Interviewer: The starting design is a 78-residue minibinder against a phosphatase from Lapidilactobacillus.

The target sequence is: MIKNVVFDIDGTLIDTEKAYMNALLKVLNEQRGLSFTYDQVVAIYGITGVDGLKQLGFKDDEIPSLVQDWYAAFPEFESLVGIFPGIINTLKTLPQYQVELGIVTSKTRDEFDAAFEPIGLLPYFKNVITSSDTTKHKPDPEPLLKMVEISKIPAEETLYIGDTRFDLETAKSAGAKFGLASWGAHDHGQFQEMDYFLSRPAEIIDLVR

The binder starts as: PSPRMQRFIDDNAAIMDRVKVAESLAAKKAAFADLMKLHEDGLRDPGFSKEEKDEIYDLVQRAFRFFFSFLRAFLARQ

Predicted complex (target, then binder):
Amino acid sequence: MIKNVVFDIDGTLIDTEKAYMNALLKVLNEQRGLSFTYDQVVAIYGITGVDGLKQLGFKDDEIPSLVQDWYAAFPEFESLVGIFPGIINTLKTLPQYQVELGIVTSKTRDEFDAAFEPIGLLPYFKNVITSSDTTKHKPDPEPLLKMVEISKIPAEETLYIGDTRFDLETAKSAGAKFGLASWGAHDHGQFQEMDYFLSRPAEIIDLVR
Amino acid sequence: PSPRMQRFIDDNAAIMDRVKVAESLAAKKAAFADLMKLHEDGLRDPGFSKEEKDEIYDLVQRAFRFFFSFLRAFLARQ
């Protein structure tokens, strides 16, 4: 029986892709005269930090100016950031089934406070584990095991919802169940051995009922 | 770290603080531009070793991760 439903943020609760990638396309194509497509840049969505820019072929000493330009362009696209459809209704509904809601994120505590609090979803969540709360990080199980410790809900009664292979590996290693947030994931074929394939957030409700 | 690298680290920390405490988008953008200029100059400086340039690159990564997350929250208040 699932008693704790734990979420990642980006790609699971919050859709940031269109804002980041369209801002990057503006920099690359309009400002620098290159010819990237959305599909080419979205391939780096989910790669940590500026290593994605290296994967697109940029040299280390080109990256600071690209990051500056990307940062300066982002305000034009900020309105594309949003909560995935169905998330709010799902978060409102889940507590009716005697389950706790939690967050396990790779963001530091400072990043989490700056990025997540203004979105207004924080009151739904009883416990939040950030990368500042552990020594080891995804795909290591420690973040989810810390959630088990704090919530006092065992791993086998914990469902972790995420959109990356790192999320799956974290849950599997911790002995928790994994639900793929397919609405935010780009390569569903890499998610073998998942417990649940979720097409919409509302399907989480069926797992706890 | 070398004296040159220590000065770079100190300059980086001072500018990072300016970005964090900036109260307007314009001030935050200006401080971030100074930060990225510092990083670019460092990566192109032949006085830094390969290992020191790897450390500078890691500072670019940290700035990216912190301030892109923070930018969204700041802009939501505009």
């Amino acid at each position: 029986m699932i008693k704790n439903v734990v979420f990642d943020i980006d790609g699971t609760l919050i859709d940031t892709e269109k804002a980041y990638m369209n801002a990057l396309l503006k920099v690359l194509n309009e400002q620098r005269g290159l010819s990237f497509t959305y599909d080419q840049v979205v391939a780096i969505y989910g790669i940590t930090g500026v290593d994605g820019l290296k994967q697109l072929g940029f040299k280390d000493d080109e990256i600071p100016s690209l990051v500056q330009d990307w940062y300066a362009a982002f305000p034009e696209f900020e309105s594309l950031v949003g909560i995935f459809p169905g998330i709010i209704n799902t978060l409102k509904t889940l507590p009716q089934y005697q389950v706790e809601l939690g967050i396990v994120t790779s963001k530091t505590r400072d990043e989490f406070d700056a990025a997540f609090e203004p979105i207004g979803l924080l009151p739904y969540f009883k416990n939040v584990i950030t990368s500042s709360d552990t020594t080891k990080h995804k795909p290591d199980p420690e973040p989810l095991l810390k959630m088990v410790e704090i919530s006092k809900i065992p791993a086998e009664e914990t469902l972790y919802i995420g959109d990356t292979r790192f999320d799956l590996e974290t849950a599997k290693s911790a002995g928790a169940k994994f639900g793929l947030a397919s609405w935010g994931a780009h390569d569903h074929g890499q998610f073998q051995e998942m417990d649940y394939f979720l097409s919409r957030p509302a399907e989480i409700i069926d797992l706890v009922r | 770290p070398s004296p040159r690298m220590q000065r770079f680290i100190d300059d980086n920390a001072a500018i990072m603080d300016r970005v964090k405490v900036a109260e307007s988008l314009a001030a935050k953008k200006a401080a971030f531009a100074d930060l990225m200029k510092l990083h670019e100059d460092g990566l192109r400086d032949p006085g830094f070793s390969k290992e020191e340039k790897d450390e500078i690159y890691d500072l670019v990564q940290r700035a990216f991760r912190f301030f892109f997350s923070f930018l969204r929250a700041f802009l939501a208040r505009q």

How does it sit?

Designer: Every structure and binding outcome here is a computer prediction, with nothing measured. The binder lays its second and third helices across a mostly helical surface. On helix 2, F32 and M36 cover the target's V67 and Q68, while R44 forms a salt bridge with target D61. On helix 3, F64, F68 and L71 meet an aromatic patch made of the target's Y20, W70, Y71 and F74. Binder R65, F66 and F70 face the target's D110, E111 and A114.

Interviewer: What does the binder substitution F67Y do?

Designer: It is predicted to weaken binding greatly. Binder F67, on helix 3, only grazes target Y71, yet with tyrosine there is no reliable placement of the binder. The added hydroxyl may be hard to accommodate, but so faint a contact doesn't explain the loss.

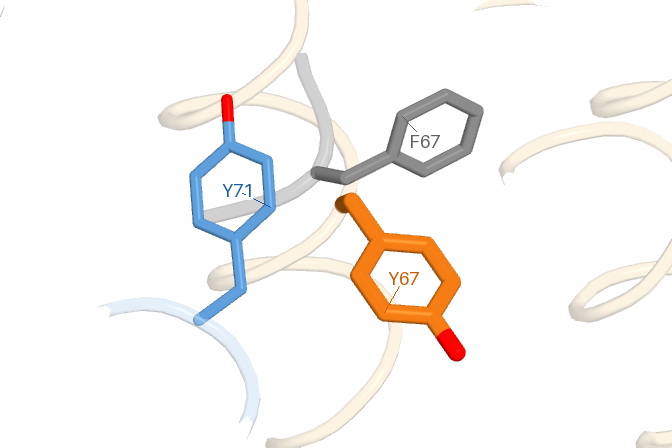
Binder F67Y is shown near target Y71, with the old side chain gray, the new one orange and the target's residues blue. The close-ups each come from a single predicted structure, whose polar contacts are dashed; some don't hold up in repeat predictions, and the text doesn't count them.

Interviewer: And L43Y, on helix 2?

Designer: Predicted affinity falls steeply. The leucine rests against target D61 and P64, and the mutant has no dependable pose. I infer that a long, rigid ring fits poorly in the space leucine occupies.

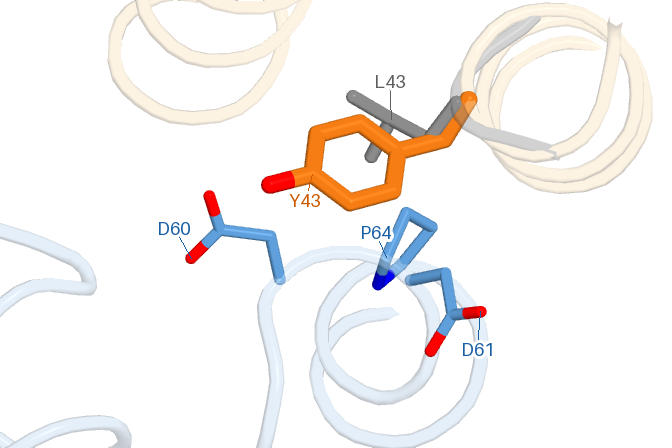
Binder L43Y is overlaid on the earlier pose beside target D60, D61 and P64.

Interviewer: How does R44G fare?

Designer: It is predicted to weaken binding severely, so the starting design remains the running best. Arginine lies against target D61 and pairs with its negative charge. Glycine has no side chain to do either, and the binder's position becomes uncertain. Its flexibility may also loosen helix 2.

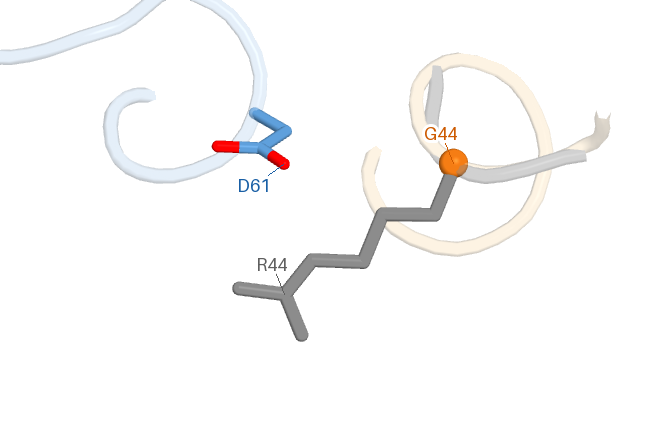
Binder R44G is overlaid on the earlier pose beside target D61.

Interviewer: What about F70H, on helix 3?

Designer: Predicted affinity rises sharply, and this mutant becomes the running best. Phenylalanine simply leans on target A114. Histidine keeps that contact and adds a hydrogen bond to target D110, which suggests that a polar ring suits this acidic stretch. Other contacts appear too: binder S69 meets target E111, binder R72 reaches target Y20, and binder R77 forms a salt bridge with target E117.

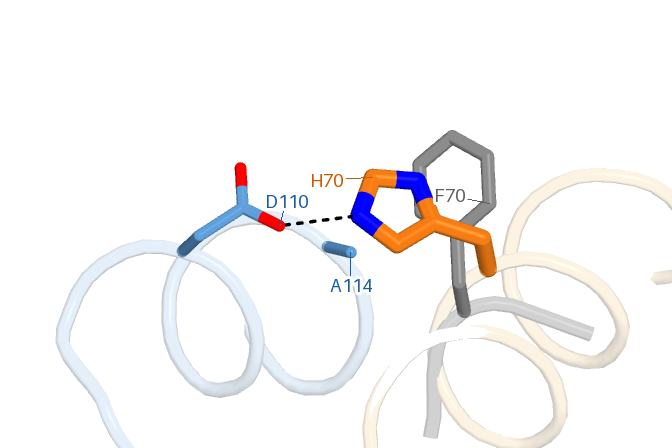
Binder F70H is shown with target D110 and A114.

Interviewer: With H70 carried forward, what does F32D do?

Designer: It brings a large fall in predicted affinity. The phenylalanine on helix 2 spreads over target V67, Q68 and Y71, whereas the aspartate mutant gives no trustworthy complex. A short, charged side chain probably leaves that surface uncovered and is costly to take out of water.

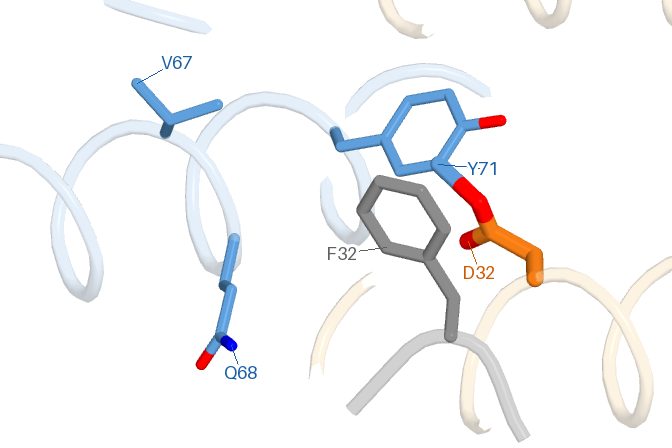
Binder F32D is shown with target V67, Q68 and Y71.

Interviewer: How does A33S+L71I+R72I compare?

Designer: The combination is predicted to weaken binding greatly. Binder S33 still touches target Q68, and binder I71 keeps leucine's partners, target Y71, F74 and P75. Binder R72 lies against target Y20 and F74, but isoleucine retains only F74, although it does remove a positive charge near target K107.

Elsewhere, the binder's R65, F66 and F68 lose their packing against the target's E111, D110 and F74, respectively. Losing arginine's reach is a plausible cause, but this mutant cannot separate the substitutions.

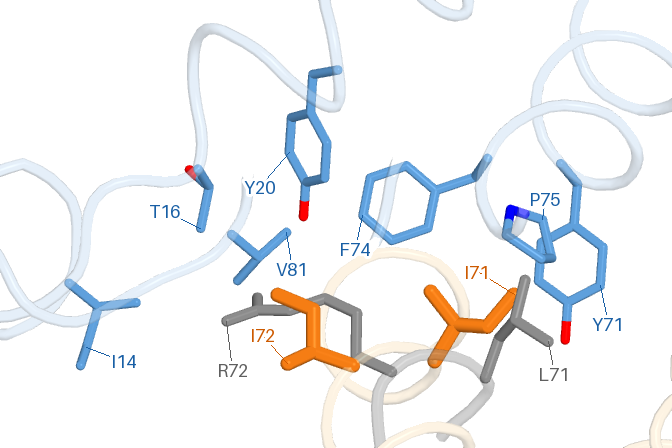
Binder L71I+R72I is shown with target residues including Y20, Y71, F74 and P75.

Interviewer: What happens with V60S?

Designer: Predicted affinity falls a long way. This valine on helix 3 sits against target P64, and with serine the binder cannot be placed with confidence. Proline's ring offers a nonpolar surface, which a small, polar side chain probably covers poorly.

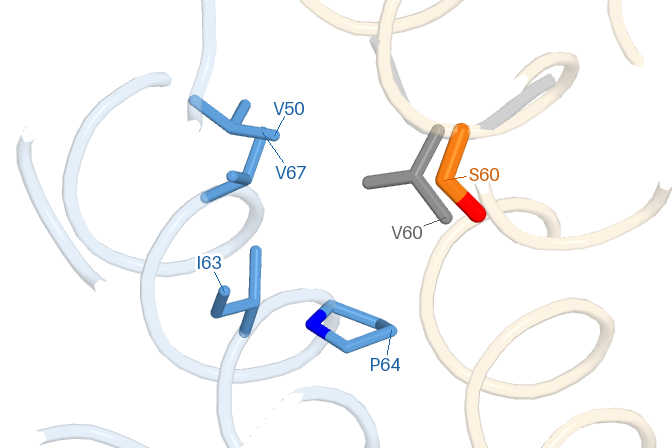
Binder V60S is overlaid on the earlier pose among target V50, I63, P64 and V67.

Interviewer: And F32Y?

Designer: It is predicted to weaken binding drastically. Tyrosine keeps the ring that meets target V67, Q68 and Y71, yet no convincing pose emerges. Its hydroxyl may lack room or a hydrogen-bonding partner. Taken with F32D, this suggests that the site prefers a wholly nonpolar side chain.

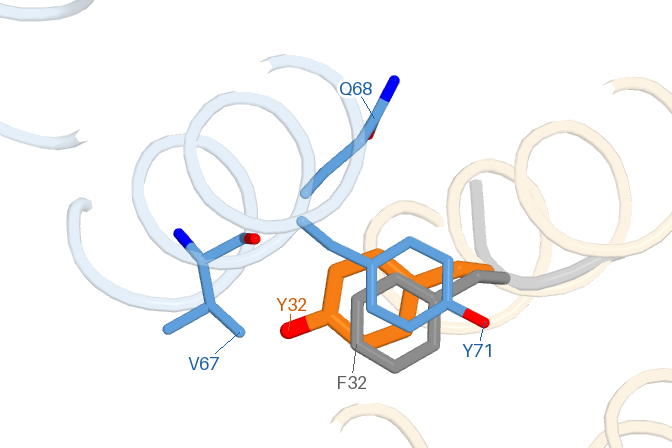
Binder F32Y is overlaid on the earlier pose beside target V67, Q68 and Y71.

Interviewer: What does F67G do?

Designer: It is predicted to strengthen binding, and it joins F70H in the running best. Glycine, like phenylalanine, only brushes target Y71, so the contact changes lie elsewhere. Binder K20, on helix 1, gains a salt bridge with target D110, binder V60 meets target V50, and binder Q61 hydrogen-bonds to target D51. Meanwhile, the binder's R65 and F66 lose packing against target E111 and D110.

Glycine usually destabilizes a helix, but removing bulk here may let the binder settle differently. That would also fit the result for the larger tyrosine.

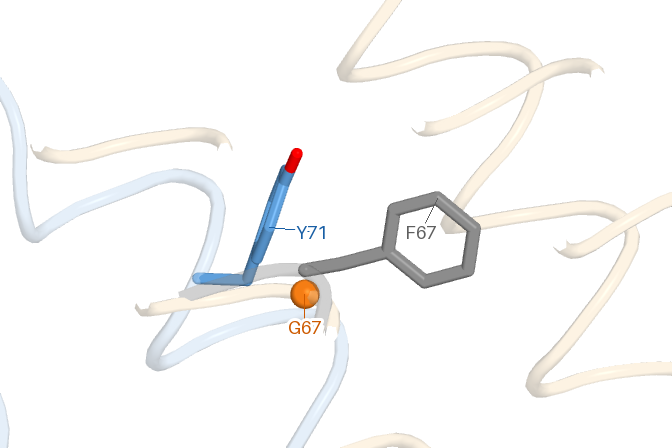
Binder F67G is shown near target Y71.

Interviewer: On that background, how does F68Y fare?

Designer: Predicted affinity falls heavily. Binder F68 nestles among target Y20, W70, Y71 and F74, and the mutant has no well-defined binding position. The likely difficulty is burying a hydroxyl in a close-fitting aromatic patch.

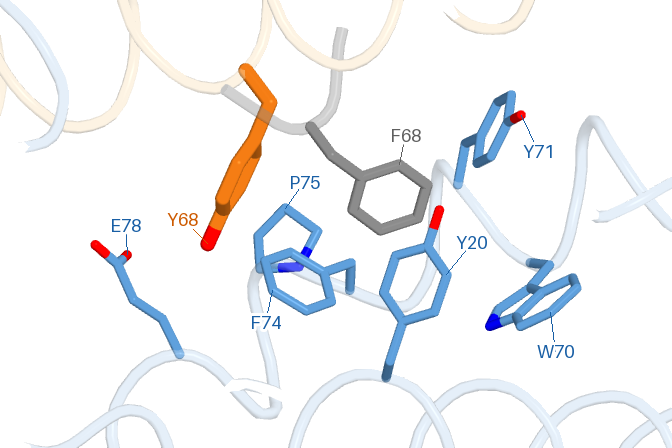
Binder F68Y is shown with target residues including Y20, W70, Y71 and F74.

Interviewer: What about E40K+R44W+F66I?

Designer: Together they are predicted to weaken binding greatly. In the running best, binder E40 rests on target P64, and binder R44 holds target D61 through both a salt bridge and a hydrogen bond to its backbone. Binder F66 only skims target D110 and E111. The mutant's pose is too uncertain to read new contacts from. Losing arginine would fit the R44G result, though the charge reversal or the isoleucine could also contribute.

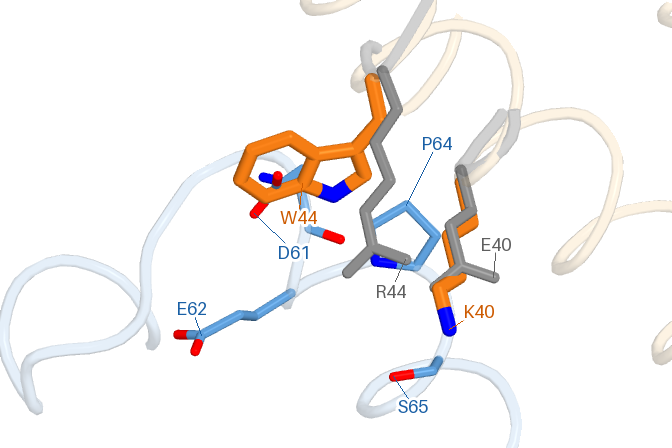
Binder E40K+R44W is overlaid on the earlier pose beside target D61, E62, P64 and S65.

Interviewer: And A33S by itself?

Designer: Predicted affinity is essentially unchanged, so the running best keeps alanine. Serine preserves the contact between helix 2 and target Q68 and adds a hydrogen bond to it. That bond may merely replace ones made with water. The result also points toward the isoleucines as the trouble in A33S+L71I+R72I, although that mutant has a different background.

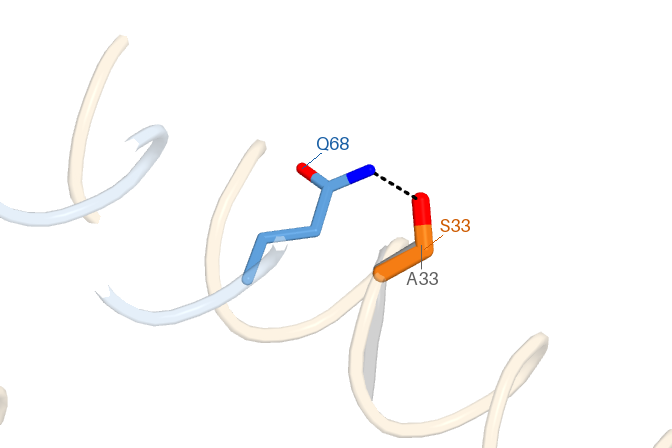
Binder A33S is shown with target Q68.

Interviewer: How does Y57E+S69R+R72N, all on helix 3, come out?

Designer: There is a steep fall in predicted affinity. Binder Y57 spans target V50, K54, D60 and I63 and hydrogen-bonds to D51, while binder S69 sits against target E111. In the running best, binder R72 adds to its packing a salt bridge with target D10 and a hydrogen bond to target Y20.

The mutant cannot be placed reliably. Glutamate may be repelled by the target's aspartates, arginine may crowd serine's spot, and asparagine lacks arginine's charge and reach. Any of these could matter.

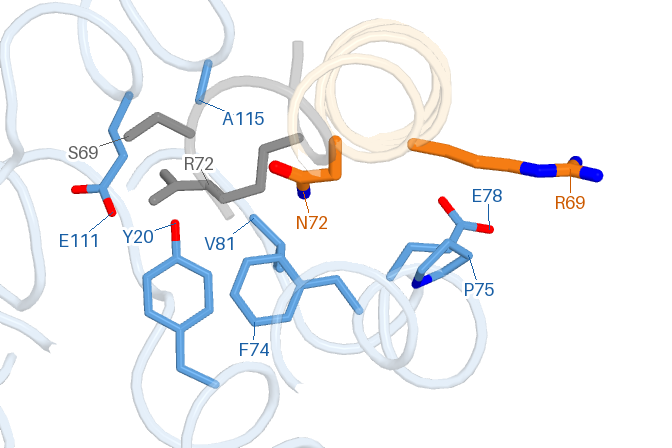
Binder S69R+R72N is shown with target residues including Y20, F74, E111 and A115.

Interviewer: What happens with V60L+R65N+A73G, on the same helix?

Designer: This mutant is predicted to strengthen binding and becomes the running best. Where valine reaches only target V50, leucine also reaches I63 and P64. Binder N65 gives up arginine's salt bridge with target E111, and binder G73 makes only glancing contact with target A114, where alanine rests more firmly.

Binder Q61 switches its hydrogen bond from target D51 to T48, and binder Y57 loses target I63. Binder R77 gains contact with target P118 and a hydrogen bond to the backbone of A114. Fuller nonpolar packing by leucine would agree with the V60S result, but no single substitution can take the credit.

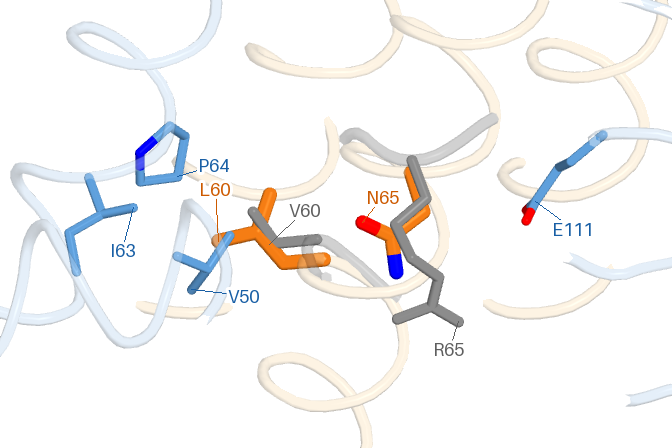
Binder V60L+R65N is shown with target V50, I63, P64 and E111.

Interviewer: And K28R+R62V+S69K?

Designer: Predicted affinity falls sharply, and the running best stands. Binder position 28, on helix 2, hardly reaches target Y71 with either side chain, and R62V removes only a faint contact with target E111. Binder K69 still lies against E111, but the backbone of binder F66 loses its hydrogen bond to that glutamate, and binder H70 loses its hold on target D110 and A114. Despite its complementary charge, the long lysine may push this stretch away, though its effect isn't isolated.

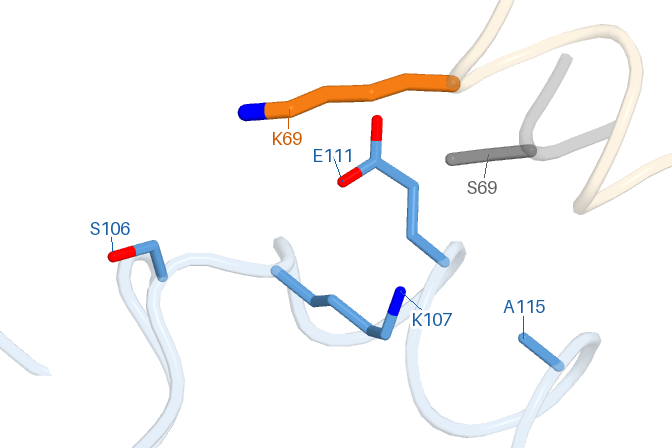
Binder S69K is shown with target S106, K107, E111 and A115.

Interviewer: Which design ranks highest overall?

Designer: The one carrying V60L+R65N+F67G+F70H+A73G. Its predicted affinity is far above that of the starting design, and its interface is modelled with confidence.

Its sequence is: PSPRMQRFIDDNAAIMDRVKVAESLAAKKAAFADLMKLHEDGLRDPGFSKEEKDEIYDLLQRAFNFGFSHLRGFLARQ

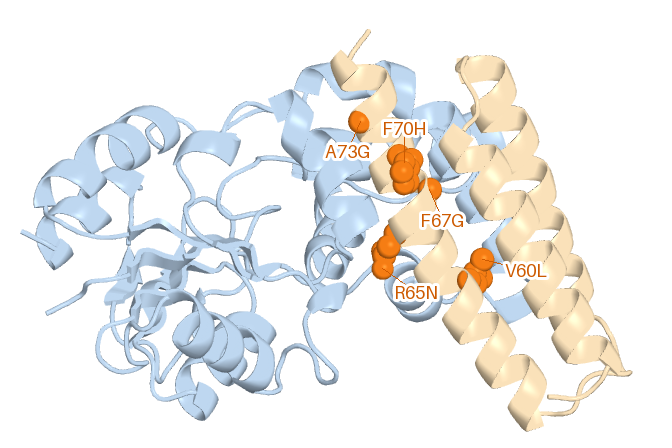
The whole final complex is shown with the target pale blue, the binder pale orange and the side chains that differ from the start as orange spheres.

Interviewer: So what does this target want from a binder?

Designer: The predictions favor a nonpolar core, with phenylalanine at binder positions 32 and 68 flanking target Y71. Leucine suits binder position 43, and position 60 favors a nonpolar side chain, with leucine in the best combination. Binder M36, F64 and L71 also line this core, though none is varied alone.

Around the core, they favor binder R44 against target D61 and binder H70 against target D110, along with glycine at binder position 67. Keeping the binder's aromatic Y57, small S69 and long, charged R72 also looks useful, but that evidence comes from combined substitutions.

They disfavor tyrosine at binder positions 32, 43, 67 and 68, aspartate at 32, serine at 60, and removal of the arginine at 44. In these predictions, a polar group belongs where it can meet a partner without disturbing the close nonpolar packing.